# A nanobody against poxvirus interleukin-18-binding protein

The target is interleukin-18-binding protein from Chordopoxvirinae: MRILFLIAFMYGCVHPYVNADEIKCPNLNIVTSSGEFRCTGCVKFMPNFSYMYWLAKDMRSDEDAKFIEHLGEGIKEDETVSTIDGRIVTLQKVLHVTDTNKFDNYRFTCVLTTIDGVSKKNIWLK

The starting binder is a nanobody: EVQLVESGGGVVQPGRSLRLSCAASGFTFSEYIMHWVRQAPGKGLEWIGNIFPKNIKFYNPSLKSLVTISRDDSTNTLYLQMNSLRAEDTAIYYCAKEQLDPPDYTPLLYTLYWGKGTLVTVSS

Structure prediction before any mutation:
């Protein structure tokens, strides 16, 4: 039993020489293909404190950015896909823009929120 | 003008339940993420949780078993249900509206427009 704990500590636990600051999530990344924007981000080991969503802002308007569900037809946001790999949680959320004429002056923002901070990345159709 | 007015605070015995309300005006309530935050006497701010327009909810794990957040978009009202209250739950409870599109790396609590707060005292 003691040997199993030592082995788990050395192989499966945070080692004493590694602190939380050395395990870094890369910045948000957006991959585009044919009307899809795939946002990927990660958070350290606290998935219940993190959430990802898309916003869209009509750059011709003074109105605030809006959630995708409030924009009507021609645009859709998928549910967030999350995967846990040891000490990190990877989040992915896809935005589909099918009516590119309707949304041609919009800025789209992927937002990843944690207690410690908000990360975001903007993208445009063109 | 954005206004957030909390109500339902007061003195409550330990082990009891309490529901707080937040009346919102001056913005389209159904379009915003809403939060509850509290501050115990002599302590810093503690985030309780939030609720999205689609009623997706996120909670501080240390408080998750105590609280439930809900919203009624037809009455522009945010709710916080608190159960099994303890003396350490004595605090001013704030309703808050999240700023959309805040600056990068802004701590969550700095993205909020705050209500006036309501005091909850858990005391025998």
């Amino acid at each position: 039993m003691r040997i199993l704990f030592l082995i788990a500590f050395m192989y499966g636990c945070v080692h004493p020489y590694v602190n939380a600051d050395e395990i870094k999530c890369p910045n948000l990344n957006i991959v585009t293909s044919s009307g899809e924007f795939r946002c990927t981000g990660c958070v350290k080991f606290m998935p219940n404190f993190s959430y990802m969503y898309w916003l869209a802002k009509d750059m011709r308007s003074d109105e605030d950015a809006k959630f995708i569900e409030h924009l009507g037809e021609g645009i859709k946001e998928d549910e967030t896909v999350s995967t846990i790999d040891g000490r990190i949680v990877t989040l992915q959320k896809v935005l589909h823009v099918t009516d590119t004429n309707k949304f041609d002056n919009y800025r789209f923002t992927c937002v990843l929120t944690t207690i410690d901070g908000v990360s975001k990345k903007n993208i445009w159709l063109k | 003008e954005v206004q957030l007015v909390e109500s339902g605070g007061g003195v409550v015995q330990p082990g009891r339940s309490l529901r707080l309300s937040c009346a919102a005006s001056g913005f389209t309530f159904s379009e915003y993420i809403m939060h509850w935050v509290r501050q115990a006497p002599g302590k810093g701010l503690e985030w309780i949780g939030n609720i999205f327009p689609k009623n997706i909810k996120f909670y501080n794990p240390s408080l998750k078993s105590l609280v439930t957040i809900s919203r009624d978009d037809s009455t522009n009202t945010l709710y916080l249900q608190m159960n099994s209250l303890r003396a350490e739950d004595t605090a001013i409870y704030y309703c808050a509206k999240e700023q959309l599109d805040p600056p990068d790396y802004t701590p969550l609590l700095y993205t909020l427009y705050w209500g006036k707060g309501t005091l909850v005292t858990v005391s025998s």

Numbering is sequential along each chain and follows no antibody scheme. However plausible they look, the structures and binding effects here are computed, not measured.

The target site spans strands and loops. It includes an aromatic patch (F49, Y51, Y53, F67), polar loop residues (D64, E69, H70), the basic R107, and a stretch from T113 to K120. The nanobody's CDR1 and CDR2 loops meet the aromatic patch and polar loop, while CDR3 runs along the stretch ending at K120.

## CDR1 and CDR3 around the site

Variant 1 changes H to I at position 35, where the CDR1 histidine only grazes target Y51. It underperforms the starting design in silico and is dropped. No reliable bound arrangement emerges, so contacts cannot explain the loss.

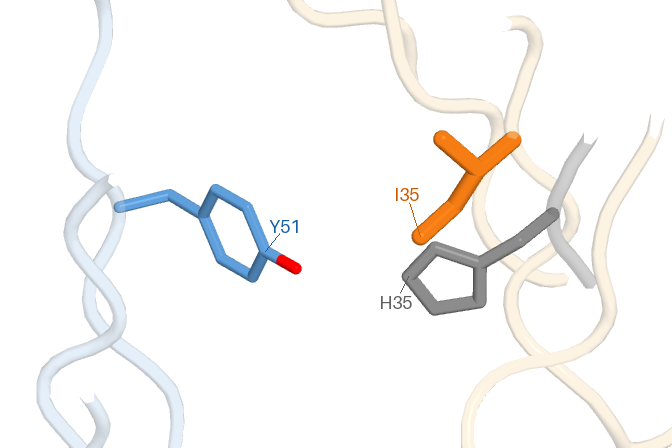
H to I at position 35 near target Y51, with the old side chain gray, the new one orange and target residues blue. Only one of the repeated predictions is pictured each time, with dashes for its possible hydrogen bonds; some don't hold up in repeat predictions, and the text doesn't count them.

Variant 2 changes D to Q at position 101 in CDR3. The aspartate forms salt bridges with target R107 and K120, and its backbone hydrogen-bonds to K120. The change is expected to hurt, so the starting design stays. Glutamine keeps the backbone bond, rests against target L55 and hydrogen-bonds to target R107 and T109. These neutral contacts probably cannot replace a negative charge beside basic residues.

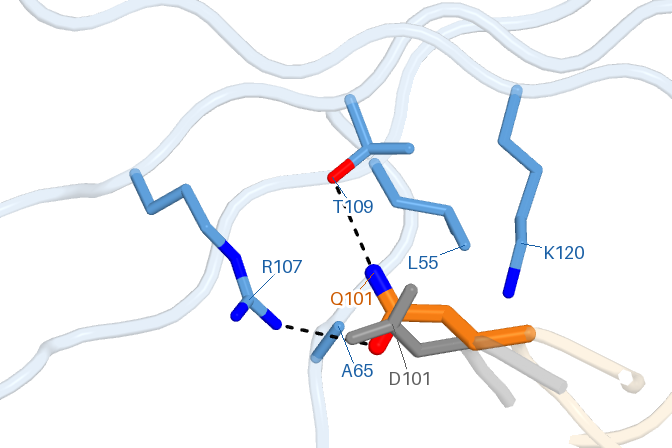
D to Q at position 101, with target L55, R107, T109 and K120.

Variant 3 changes E to D at position 31, a CDR1 residue lying against target H70. Predicted performance is about level, and the change is not kept. Aspartate retains the contact and adds a hydrogen bond to H70, which apparently offers little net benefit.

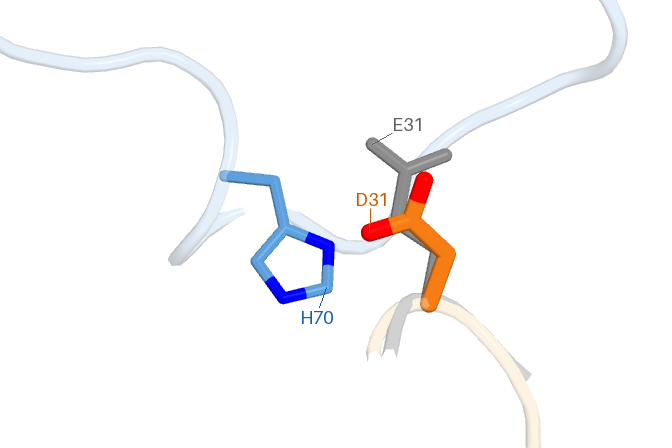
E to D at position 31 beside target H70.

Variant 4 changes D to E at position 104 in CDR3, where aspartate touches target K120 and hydrogen-bonds to its backbone. It outperforms the starting design in silico and becomes the running best. Glutamate keeps that bond and now leans on target S119, although binder E98 loses its hydrogen bond to target Y53. The extra methylene may let the acid fit more comfortably along the strand.

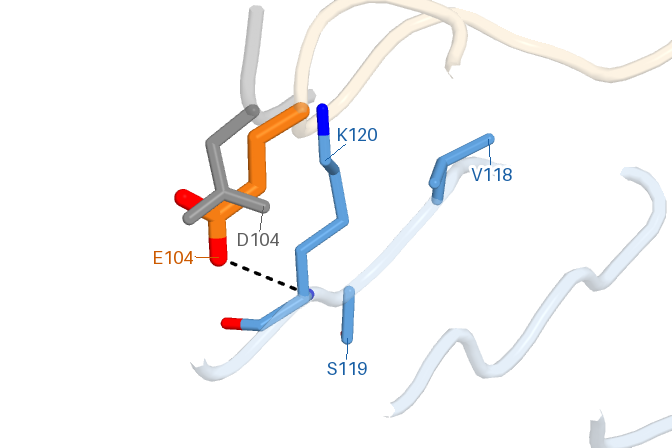
D to E at position 104, with target V118, S119 and K120.

Variant 5 changes T to V at position 106, whose backbone hydrogen-bonds to that of target V118. The computed outcome is essentially a tie, and threonine stays. Valine only skims target D116, G117 and V118, while binder W47, E104 and L108 gain contacts with target I115, K120 and T113, respectively. Those gains may offset the lost bond.

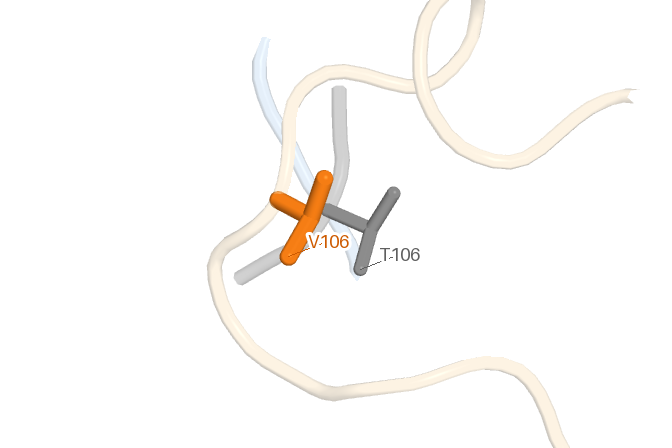
T to V at position 106, with no target residue close enough to be drawn.

Variant 6 changes E to H at position 31, replacing the glutamate against target H70. It outperforms the running best by a wide margin in silico and takes its place. Histidine also rests on H70, and binder E98 regains its hydrogen bond to target Y53. A largely neutral ring may suit the target's histidine better than either acid does, though the contacts do not fully explain so large a gain.

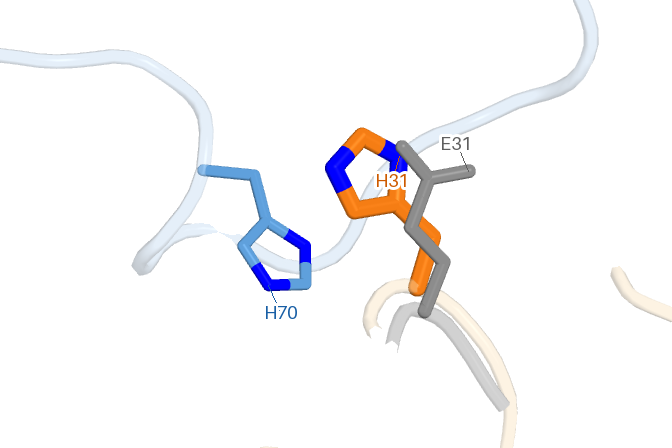
E to H at position 31 beside target H70.

## CDR3 and its neighbours along the target strands

Variant 7 combines Y to W at position 32, K to N at position 54, E to D at position 104 and L to I at position 108. Beforehand, binder Y32 hydrogen-bonds to target D64, K54 touches target E69, and E104 touches target S119. Binder L108 lies against target I115, with a hydrogen bond between their backbones. The combination is expected to hurt badly and is discarded. Its placement on the target is uncertain. Undoing the earlier gain at position 104 may contribute, but no single change can be blamed.

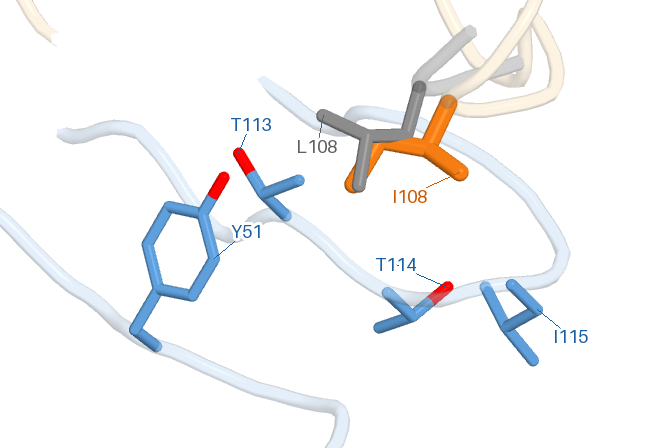
L to I at position 108, with target Y51, T113, T114 and I115.

Variant 8 changes P to L at position 102, E to D at position 104, P to G at position 107 and T to S at position 111. Binder P102 sits on target V118 and bonds through its backbone to target K120, while E104 contacts target S119. Binder P107 brushes target I115 to G117, and T111 brushes target V118. In silico the set underperforms, leaving the running best in place.

Leucine keeps the backbone bond but loses the V118 contact, aspartate makes only faint contact, and glycine and serine remain peripheral. Binder L108 gains contact with target T113, but D101 loses its salt bridge to target K120 and sits near the like-charged target D64. Looser packing and poorer charge pairing could both contribute.

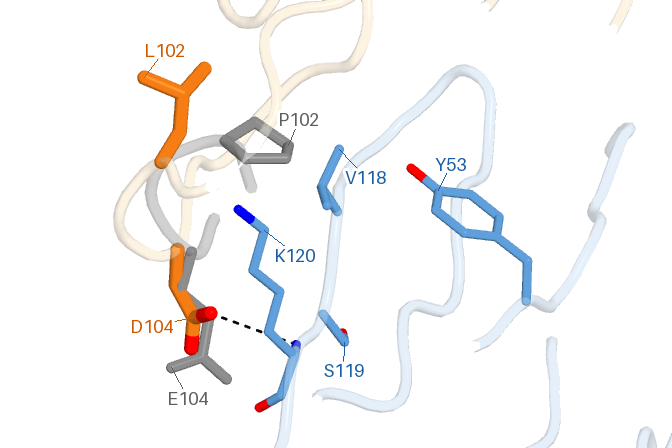
E to D at position 104 and P to L at position 102, with target Y53, V118, S119 and K120.

Variant 9 changes D to E at position 101, the acid bridging target R107 and K120. The prediction hardly moves, so aspartate remains. Glutamate keeps the R107 bridge, gives up the one to K120 and touches target A65, while binder T106 loses its backbone bond to target V118. Set beside the glutamine result, this suggests that charge matters more than length here.

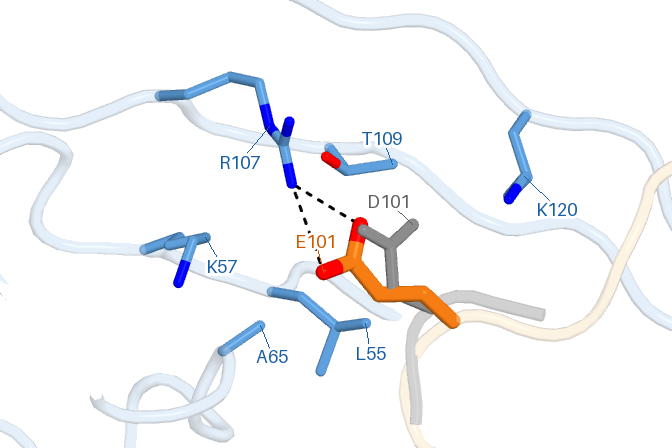
D to E at position 101, with target A65, R107 and K120 among the residues drawn.

## The aromatic patch and the adjoining CDR3 contacts

Variant 10 changes I to P at position 33, F to Y at position 52, P to I at position 102 and T to S at position 111. Binder I33 and F52 both contact target Y53 and F67, and F52 also reaches target Y51. Binder P102 meets target V118 and bonds through its backbone to target K120, while T111 grazes V118. Together the changes are expected to help, and all pass into the running best.

The nanobody shifts on the target. Its P33 keeps the F67 contact, Y52 retains the old ring's aromatic partners, I102 lies against target V118 and K120, and S111 stays marginal. Binder I56 gains contact with target Y51, F58 reaches target F49, and the L100 backbone bonds to target K120. Hydrogen bonds from binder N50 and E98 to target Y51 disappear, as does the bridge from binder D101 to target K120. Broader nonpolar packing may outweigh these polar losses, but the credit belongs to the whole set.

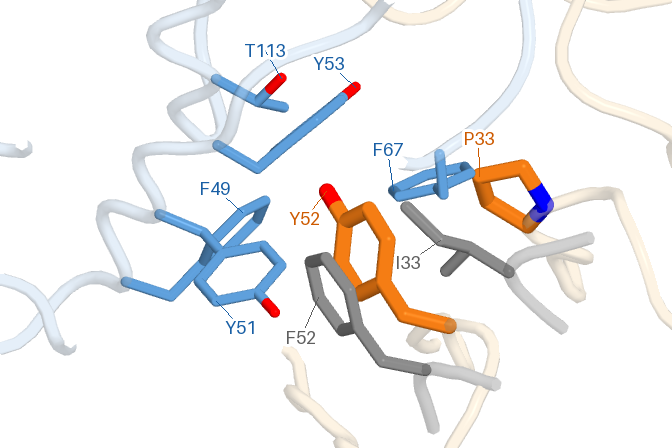
F to Y at position 52 and I to P at position 33, with target F49, Y51, Y53 and F67.

Variant 11 changes D to E at position 101 in this shifted arrangement, where aspartate pairs with target R107 but lies near target D64. The expected effect is neutral, and aspartate is retained. Glutamate has the same attractive and repulsive neighbours, which probably explains the tie.

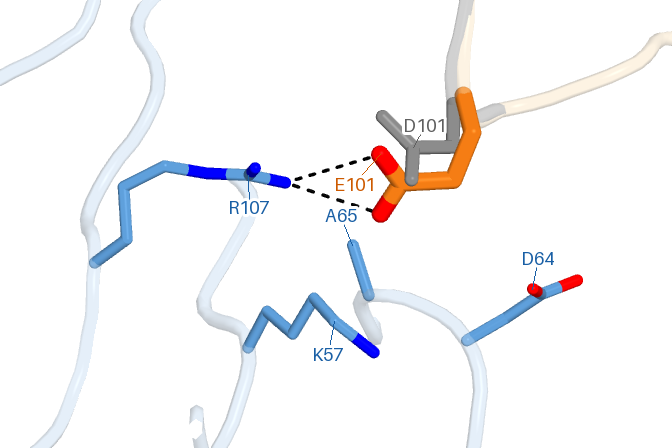
D to E at position 101, with the old binder laid onto the new pose beside target K57, D64, A65 and R107.

Variant 12 changes F to V at position 58, whose CDR2 ring spans target F49 and Y51. It underperforms severely in silico and is rejected. Valine keeps F49 but loses Y51. Binder L108 also loses its backbone bond to target D116, while P61 gains contact with target F49 and Y105 bonds to the D116 backbone. Valine is likely too small to cover the aromatic surface.

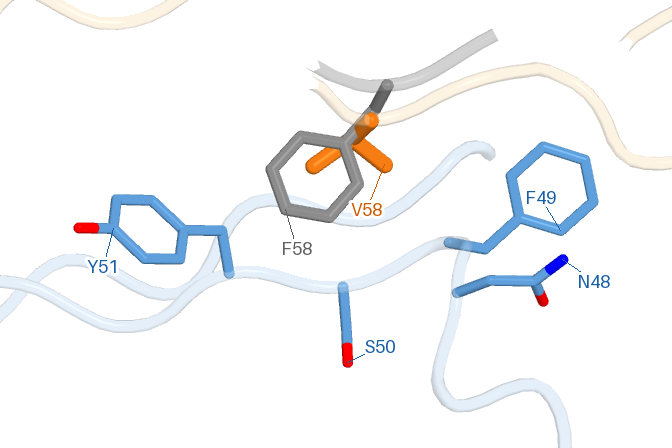
F to V at position 58, with target N48, F49, S50 and Y51.

Variant 13 changes S to R at position 111, where serine scarcely reaches target V118. It matches the running best in silico and is not carried forward. Arginine rests on V118 and hydrogen-bonds to target T113 and the T114 backbone. Binder I102 and E104 gain bonds to target K120, and E104 touches target S119. However, binder E98 and L100 lose their bonds to target Y53 and K120, and I102 leaves target V118. The loop seems to trade one set of contacts for another.

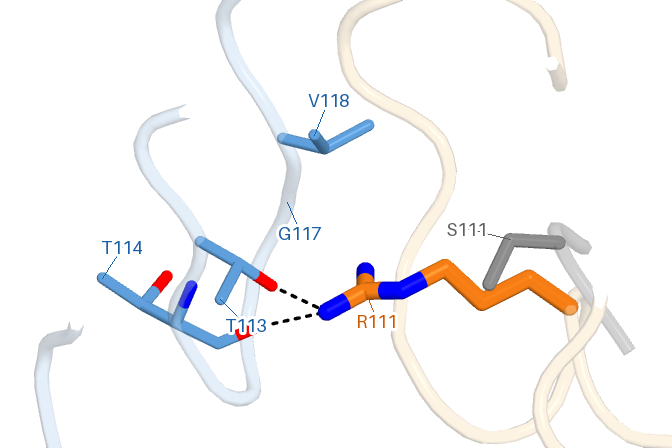
S to R at position 111, with target T113, T114, G117 and V118.

Variant 14 changes Y to F at position 32, F to P at position 58, E to Y at position 104 and P to V at position 107. Binder Y32 hydrogen-bonds to target D64, F58 covers target F49 and Y51, E104 pairs backbones with target K120, and P107 skims target D116 and G117. This set is expected to hurt greatly and is dropped. No dependable complex is predicted. Losing the ring at position 58 is a plausible cause, given the valine result, but is not isolated here.

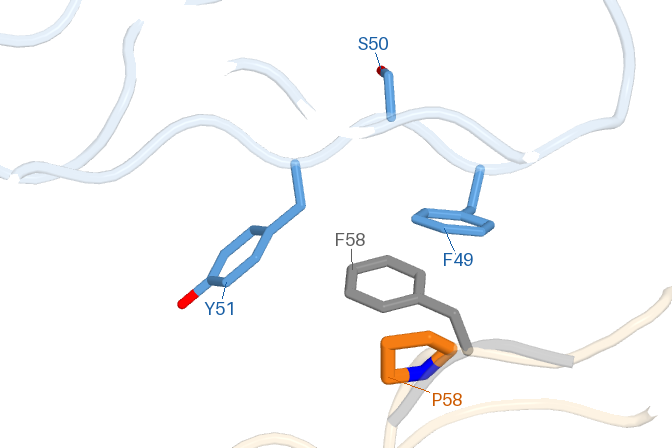
F to P at position 58, with the variant laid onto the earlier design's pose beside target F49, S50 and Y51.

Variant 15 changes F to G at position 58, L to I at position 100, E to L at position 104 and Y to H at position 105. Binder F58 contacts target F49 and Y51, L100 contacts target L55 and F67, and Y105 lies along target G117 to S119. The backbones of binder L100 and E104 bond to target K120. In silico the variant underperforms heavily, and the running best stands. It cannot be placed reliably on the target. Removing F58 is again suspect, although the CDR3 changes may also matter.

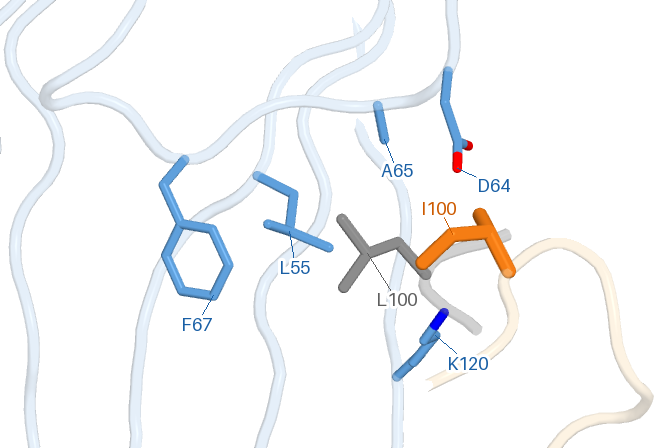
L to I at position 100, with the variant laid onto the earlier design's pose beside target L55, F67 and K120.

## The whole interface

The overall best is variant 10: EVQLVESGGGVVQPGRSLRLSCAASGFTFSHYPMHWVRQAPGKGLEWIGNIYPKNIKFYNPSLKSLVTISRDDSTNTLYLQMNSLRAEDTAIYYCAKEQLDIPEYTPLLYSLYWGKGTLVTVSS

It carries H31, P33, Y52, I102, E104 and S111, far outperforms the starting design in silico, and has a confidently predicted interface.

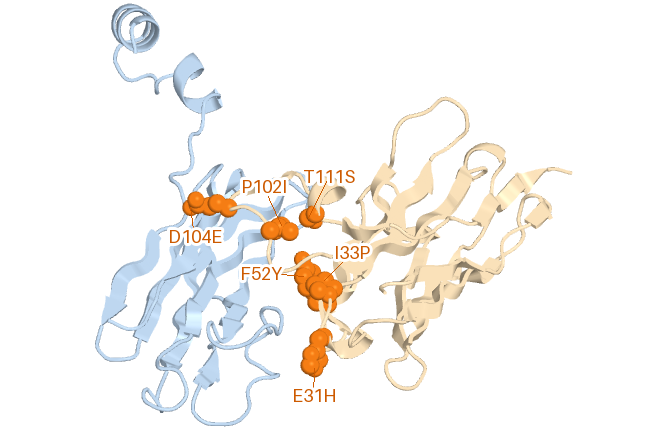
The final complex, with the target pale blue, the binder pale orange and side chains that differ from the start as orange spheres.

The predictions favor broad nonpolar coverage of the target's aromatic patch. Binder F58 spans target F49 and Y51, a ring at position 52 meets target Y51, Y53 and F67, and binder W47, P53 and L100 pack around them. Binder P33, Y52, I102 and S111 are supported only as a group. Against target H70, histidine at position 31 is favored over either acid.

In CDR3, the predictions favor glutamate over aspartate at position 104, and either acid at position 101 facing target R107. Binder positions 100, 104, 106 and 108 hold the loop to target D116, V118 and K120 through backbone hydrogen bonds. The predictions argue against shrinking binder F58, replacing D101 with neutral glutamine or putting isoleucine at position 35. Extra hydrogen bonds alone, as with binder D31 or R111, bring no clear predicted gain.